# Editing a minibinder against a Desulfovibrionales cytoplasmic protein

A phenylalanine on a surface loop is the most distinctive residue of this site on the target, a cytoplasmic protein from Desulfovibrionales. Polar loop residues precede it, and helices bearing methionines and leucines lie alongside. The starting design was a 70-residue minibinder that met this surface with two helices. All structures and effects described here came from computation, and none was measured in an experiment.

Target sequence: MSKTALFAFNGEPMCFMHVLLNAWDLHERGETVRVVVEGKATALLPELVNETHFMHALYAKVVDAGLLAGACRACSGKMGVLGAVRANNIPLLDEMQGHPAVGMYQDAGYRVLMM

Starting binder sequence: FSEYARRQFRIMFPFQADYFRRLLRDGSSEEGREALARFVQSFARHVGGLSEEERDELYDEAIEFLRENQ

Predicted structure:
Amino acid sequence: MSKTALFAFNGEPMCFMHVLLNAWDLHERGETVRVVVEGKATALLPELVNETHFMHALYAKVVDAGLLAGACRACSGKMGVLGAVRANNIPLLDEMQGHPAVGMYQDAGYRVLMM
Amino acid sequence: FSEYARRQFRIMFPFQADYFRRLLRDGSSEEGREALARFVQSFARHVGGLSEEERDELYDEAIEFLRENQ
């Protein structure tokens, strides 16, 4: 079974949309998928819980399927969204000096895509 | 009207169609239509470059999608 980790860094909503679309597509194909949110993409997280946000339903499906690994702790702090990330029970990732570590996923056998 | 934006809307809207169908059945039609309008505004804000006419077209397209066989 293939494993894929999608690292979402870019704060552009259309870029994040493709991260979610690919995460869901890979999941539907039977792959193990983890989505890691970092960089400016962390700023999108507070908006995504709004039921009328255009990405909400897809985001909710990704979360409900257990695909969201979490958000970068350092980046969430820098973008001013740390409180919202905690309030929404999004795991905070800090394996590498406050940031999620690509190497951890590679060691666990994931194909890593940076988006 | 941007073909790219219209194509992206057609990809994303079906994920939320069941939510809007429920609102229109279980709530007032006004509540459901306002929520749909907010969805279109959210999409337009993040895609950018959509005129009010283009937003109205997407709204109408979404309404037609919701009316198709469930």

In the starting model, the target's loop phenylalanine, Phe54, was surrounded by binder Met12 from helix 1 and Phe39, Ser42, Phe43 and His46 from helix 2. Helix 1 also reached target Met14, Met17, Leu21 and Leu58. Each round made one edit to the incumbent, the best design up to that point.

## Round 1: F43Y

F43Y sent computed binding down. In helix 2 of the binder, Phe43 had rested against target Phe54. The tyrosine variant could not be placed on the target with confidence, so its contacts were unknown. Tyrosine differs only by a hydroxyl, which may have been hard to accommodate in nonpolar surroundings. The starting design remained the incumbent.

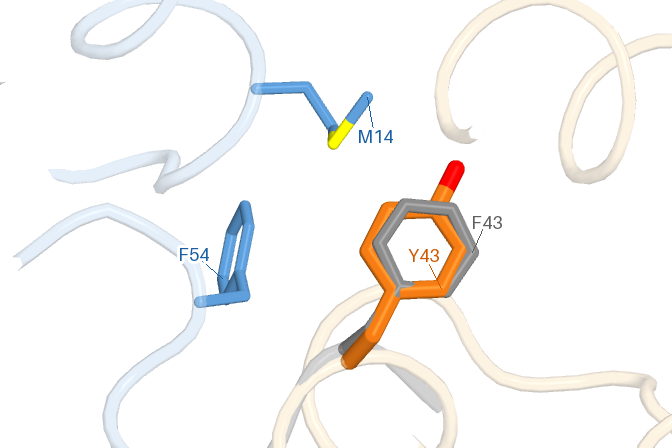
F43Y near target Met14 and Phe54, with the old side chain in gray, the new one in orange and the target's residues in blue. The close-ups each come from a single predicted structure, whose polar contacts are dashed; the text goes by what most predictions agree on, which may be fewer bonds.

## Round 2: V47L

V47L was predicted to be tolerated, with no clear gain. Binder Val47, in helix 2, had touched target Met14, and leucine did the same. Elsewhere, binder Gln16 added a hydrogen bond to the backbone of target His53. Either aliphatic side chain seemed adequate beside the flexible methionine, and valine was kept.

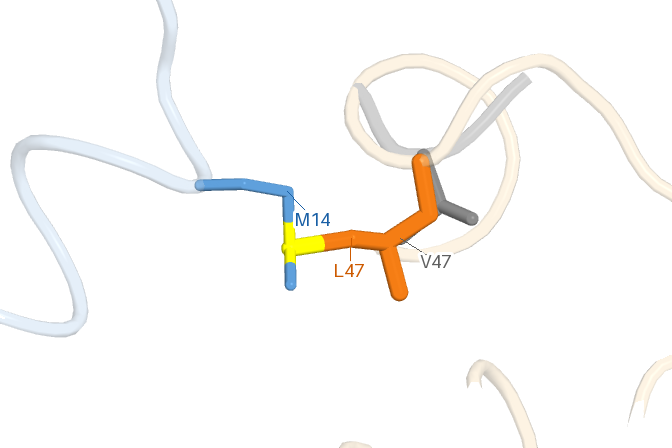
V47L beside target Met14.

## Round 3: F15I

With F15I, the design underperformed the incumbent in silico. Phe15, in binder helix 1, had spanned target Leu21, Leu58 and Lys61. No reliable binding geometry emerged for the isoleucine variant. Isoleucine is hydrophobic but shorter and branched near the backbone, so it probably could not cover the same surface as a flat ring. The edit was dropped.

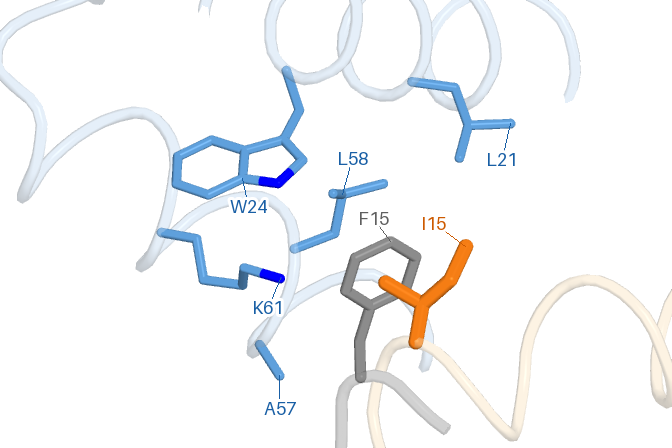
F15I with target Leu21, Trp24, Ala57, Leu58 and Lys61.

## Round 4: Q8N

Q8N scored about level with the incumbent. Gln8 of binder helix 1 had leaned on target Met14, while the shorter asparagine met both Met14 and Met17. The added contact brought no evident benefit, perhaps because a polar amide offers little to a methionine. Gln8 stayed.

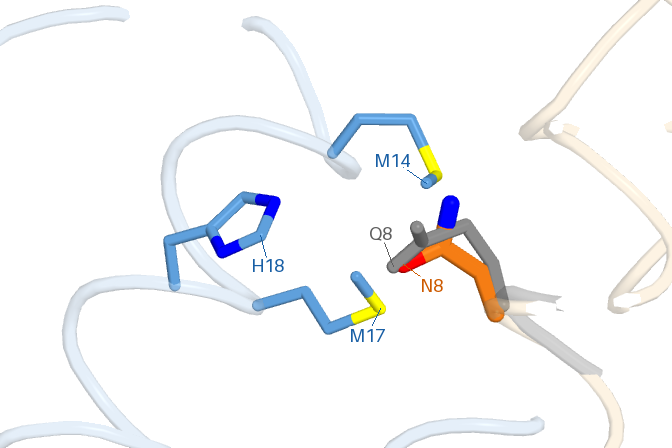
Q8N near target Met14, Met17 and His18.

## Round 5: H46A

Computed binding went up sharply with H46A. Binder His46, in helix 2, had lain against target Pro13, His53 and Phe54 and had hydrogen-bonded to target Glu47. Alanine retained only the contacts with Pro13 and Phe54. However, the backbones of binder Phe39 and target Thr52 now formed a hydrogen bond, and binder Gln16 gained one to the backbone of target His53.

Removing the bulky ring plausibly let the binder settle against the target loop, which would have been worth more than the histidine's own interactions. The H46A design became the incumbent.

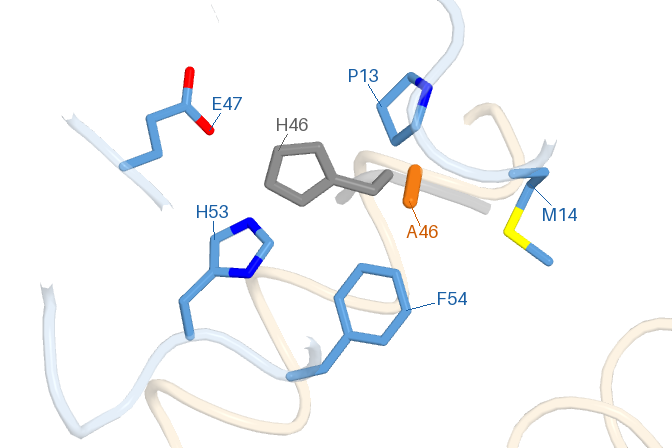
H46A among target Pro13, Met14, Glu47, His53 and Phe54.

## Round 6: A46L

A46L was predicted to be severely damaging. At this helix 2 position, leucine kept alanine's contacts with target Pro13 and Phe54 and also reached Met14. Binder Phe9 and Ser42 gained packing against target Phe54, as did binder Met12 against target Leu21. Yet both hydrogen bonds that had appeared in round 5 vanished, and binder Val47 lost touch with target Met14.

Histidine and leucine differ in polarity, but both did far worse than alanine, which pointed to size as the problem. Ala46 was retained.

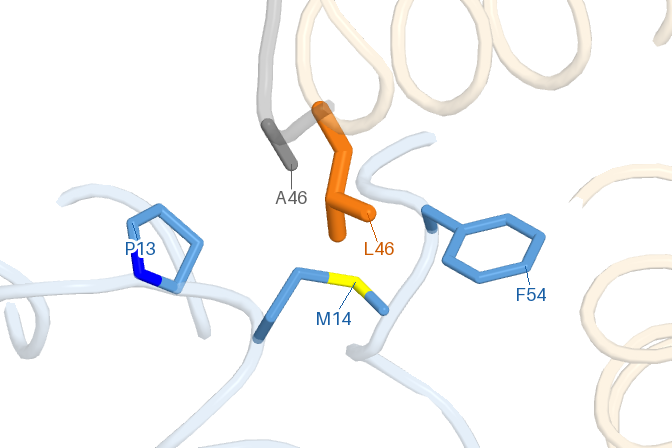
A46L next to target Pro13, Met14 and Phe54.

## Round 7: F39Q

The F39Q variant scored far below the incumbent. Phe39, in binder helix 2, had pressed against target Phe54 while its backbone bonded to that of target Thr52. Glutamine still touched Phe54, but the hydrogen bond was gone, and a new contact between binder Met12 and target Leu21 did not compensate. Any residue has the backbone groups for such a bond, so the ring may have been what held them in position. The edit was discarded.

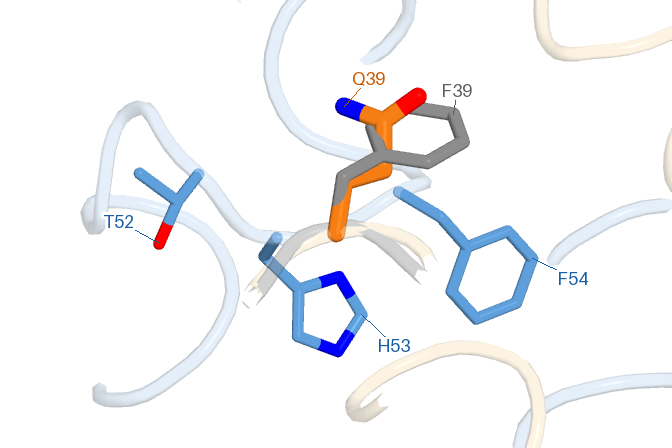
F39Q beside target Thr52, His53 and Phe54.

## Round 8: Q16R

Q16R lowered computed binding. From helix 1, binder Gln16 had hydrogen-bonded to the backbones of target Glu51 and His53 and touched Ala57. Arginine preserved the Glu51 bond and the Ala57 contact but lost the His53 bond, and binder Tyr19 came away from target Glu51. A positive charge might seem suited to a nearby glutamate, but the longer side chain probably crowded the loop. The incumbent was unchanged.

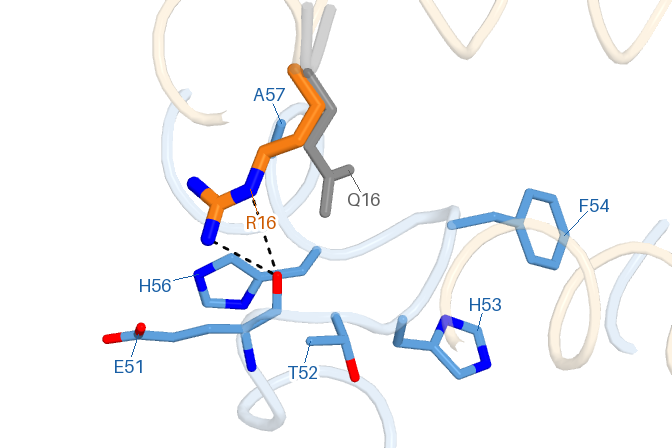
Q16R with target Glu51, Thr52, His53, Phe54, His56 and Ala57.

## Round 9: Y19Q

Y19Q also underperformed in silico. The ring of binder Tyr19, in helix 1, had lain against target Glu51, whereas glutamine only grazed that residue. The hydrogen bond from binder Gln16 to the target His53 backbone disappeared as well. The broad ring seemed to support this edge of the interface better than a slender amide could, and Tyr19 was kept.

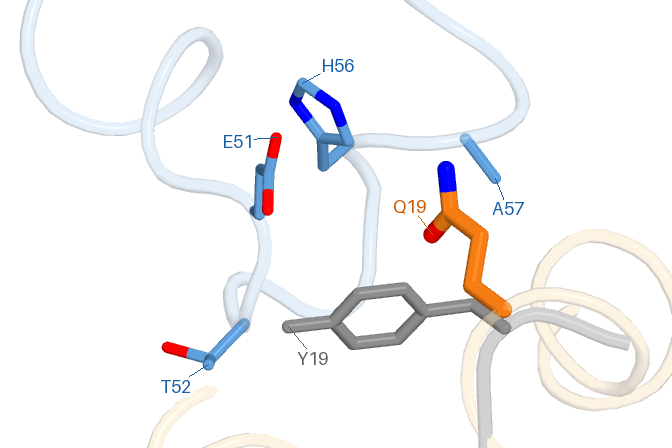
Y19Q near target Glu51, Thr52, His56 and Ala57.

## Round 10: F39R

Computed binding fell steeply with F39R. Like glutamine before it, arginine at this helix 2 position kept the contact with target Phe54 but lost the backbone hydrogen bond to target Thr52. Binder Met12 picked up target Leu21, and binder Gln16 picked up Phe54. The shared pattern suggested that a flexible polar side chain, charged or neutral, was a poor substitute for the rigid nonpolar ring. Phe39 stayed.

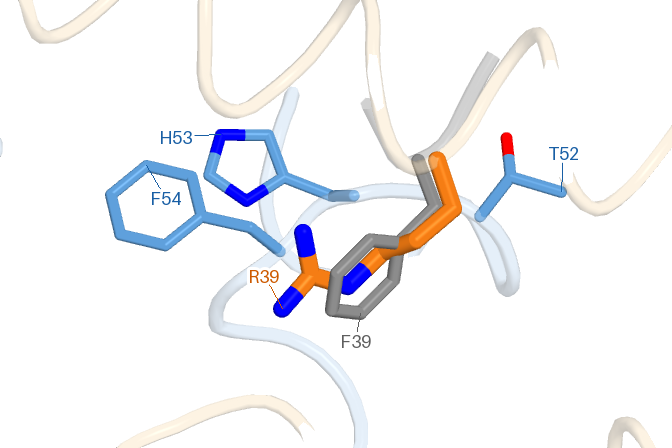
F39R beside target Thr52, His53 and Phe54.

## Round 11: F15Y

F15Y left computed binding essentially unchanged. In binder helix 1, tyrosine maintained phenylalanine's contacts with target Leu58 and Lys61, though not with Leu21. The ring appeared to be the important feature, and the surroundings near the lysine may have been open enough for a hydroxyl. The same substitution had been unfavorable at binder position 43, showing how much its effect depended on location. The edit was not carried forward.

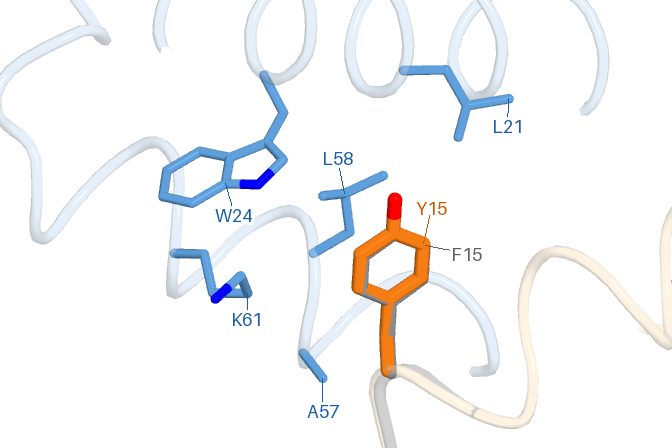
F15Y with target Leu21, Trp24, Ala57, Leu58 and Lys61.

## Round 12: F15S

For F15S, the predicted damage was large. The binder gave up the helix 1 ring that had covered target Leu21, Leu58 and Lys61, and the modelled complex was too uncertain for new contacts to be read. A small polar serine would presumably leave that patch uncovered. Together with the isoleucine and tyrosine results, this suggested a preference for an aromatic side chain. Phe15 remained.

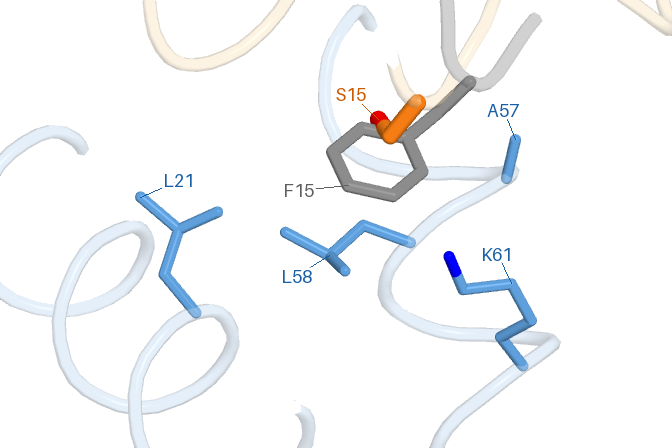
F15S near target Leu21, Ala57, Leu58 and Lys61.

## Round 13: M12V

M12V scored below the incumbent. Met12 had extended from binder helix 1 to target Met17, Phe54, Met55 and Leu58. Valine reached only Met17 and Phe54, and a new hydrogen bond between binder Gln8 and target His18 did not make up the difference. Methionine's length and flexibility were probably needed to fill this hydrophobic space, and it was retained.

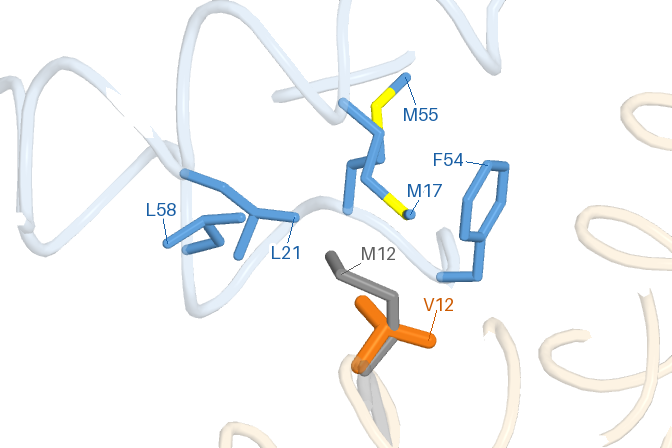
M12V among target Met17, Leu21, Phe54, Met55 and Leu58.

## Round 14: F43A

The design carrying F43A underperformed by a wide margin in silico. Alanine in binder helix 2 still touched target Phe54, as the ring had. Other contacts gave way: binder Phe15 left target Leu21, and binder Phe39 lost its backbone hydrogen bond to target Thr52. These losses on both helices suggested that Phe43 helped to support the wider interface. With tyrosine also unfavorable, the position seemed to need bulk without polarity. The edit was rejected.

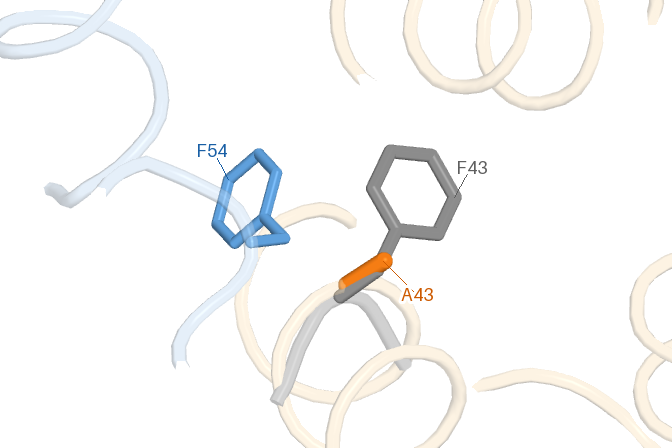
F43A opposite target Phe54.

## Round 15: Q16S

Q16S was predicted to be advantageous. Serine in binder helix 1 gave up glutamine's hydrogen bonds to the backbones of target Glu51 and His53, and it only brushed Ala57. Meanwhile, binder Met12 gained contact with target Leu21, and binder Phe39 now packed against target Thr52 and His53.

Serine scored above glutamine and arginine below it, consistent with a smaller side chain giving the target loop room to fit against Phe39. The design with both H46A and Q16S became the incumbent.

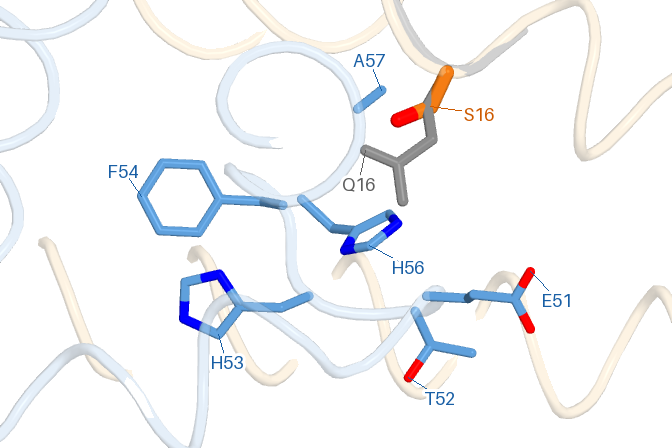
Q16S with target Glu51, Thr52, His53, Phe54, His56 and Ala57.

## Round 16: Q8A

Q8A was neutral for computed binding. In the incumbent, Gln8 of binder helix 1 had touched target Met14 and Met17, and alanine kept only Met17. Binder Tyr4 gained a hydrogen bond to target His18, while binder Phe15 lost contact with target Leu21. As in round 4, the identity of residue 8 seemed to matter little, and glutamine was kept.

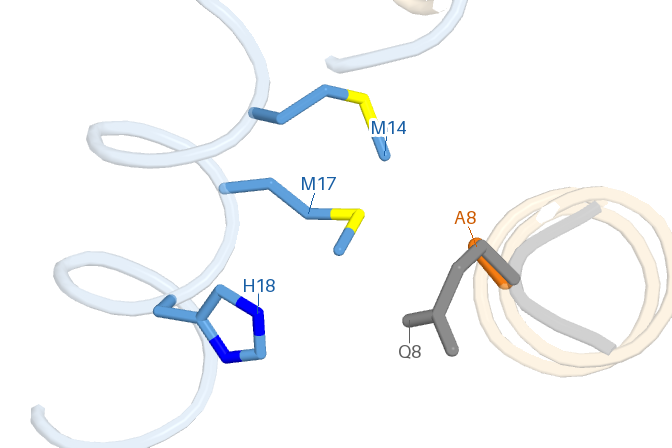
Q8A near target Met14, Met17 and His18.

## The resulting design

The best design carried H46A and Q16S. It far outperformed the starting design in silico, and its interface was modelled with confidence.

Final binder sequence: FSEYARRQFRIMFPFSADYFRRLLRDGSSEEGREALARFVQSFARAVGGLSEEERDELYDEAIEFLRENQ

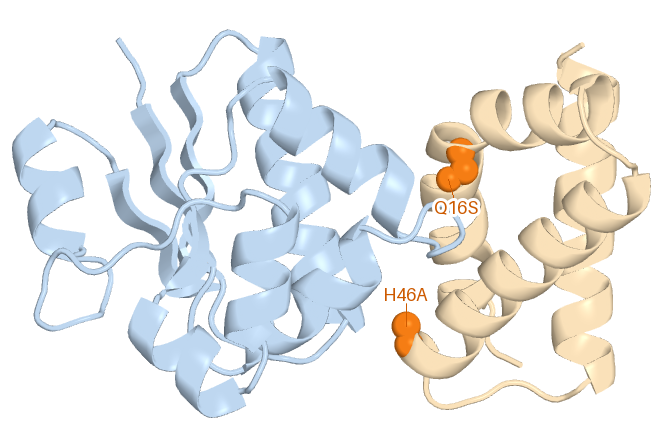
The whole final complex, with the target in pale blue, the binder in pale orange and the side chains changed by H46A and Q16S as orange spheres.

## What this target wants from a binder

The predictions favor a nonpolar enclosure for target Phe54, built from phenylalanines at binder positions 39 and 43 and a long, flexible methionine at 12 that also reaches target Met17, Leu21, Met55 and Leu58. They favor an aromatic ring at binder position 15, either phenylalanine or tyrosine, over target Leu58 and Lys61, and tyrosine rather than glutamine at 19 against target Glu51.

Beside the target loop from Glu51 to Phe54, the models prefer small binder residues: alanine at 46 and serine at 16. Both improved computed binding despite giving up side-chain hydrogen bonds, apparently by leaving room for a closer fit. The best design held this loop through hydrogen bonds to its backbone, from binder Phe39 to target Thr52 and from binder Ser42 to target Phe54. Binder positions 8 and 47 tolerated the modest changes tried.

The predictions argue against bulk at binder positions 16 and 46, polar replacements at 39, an added hydroxyl at 43, and smaller side chains at 12, 15 and 43.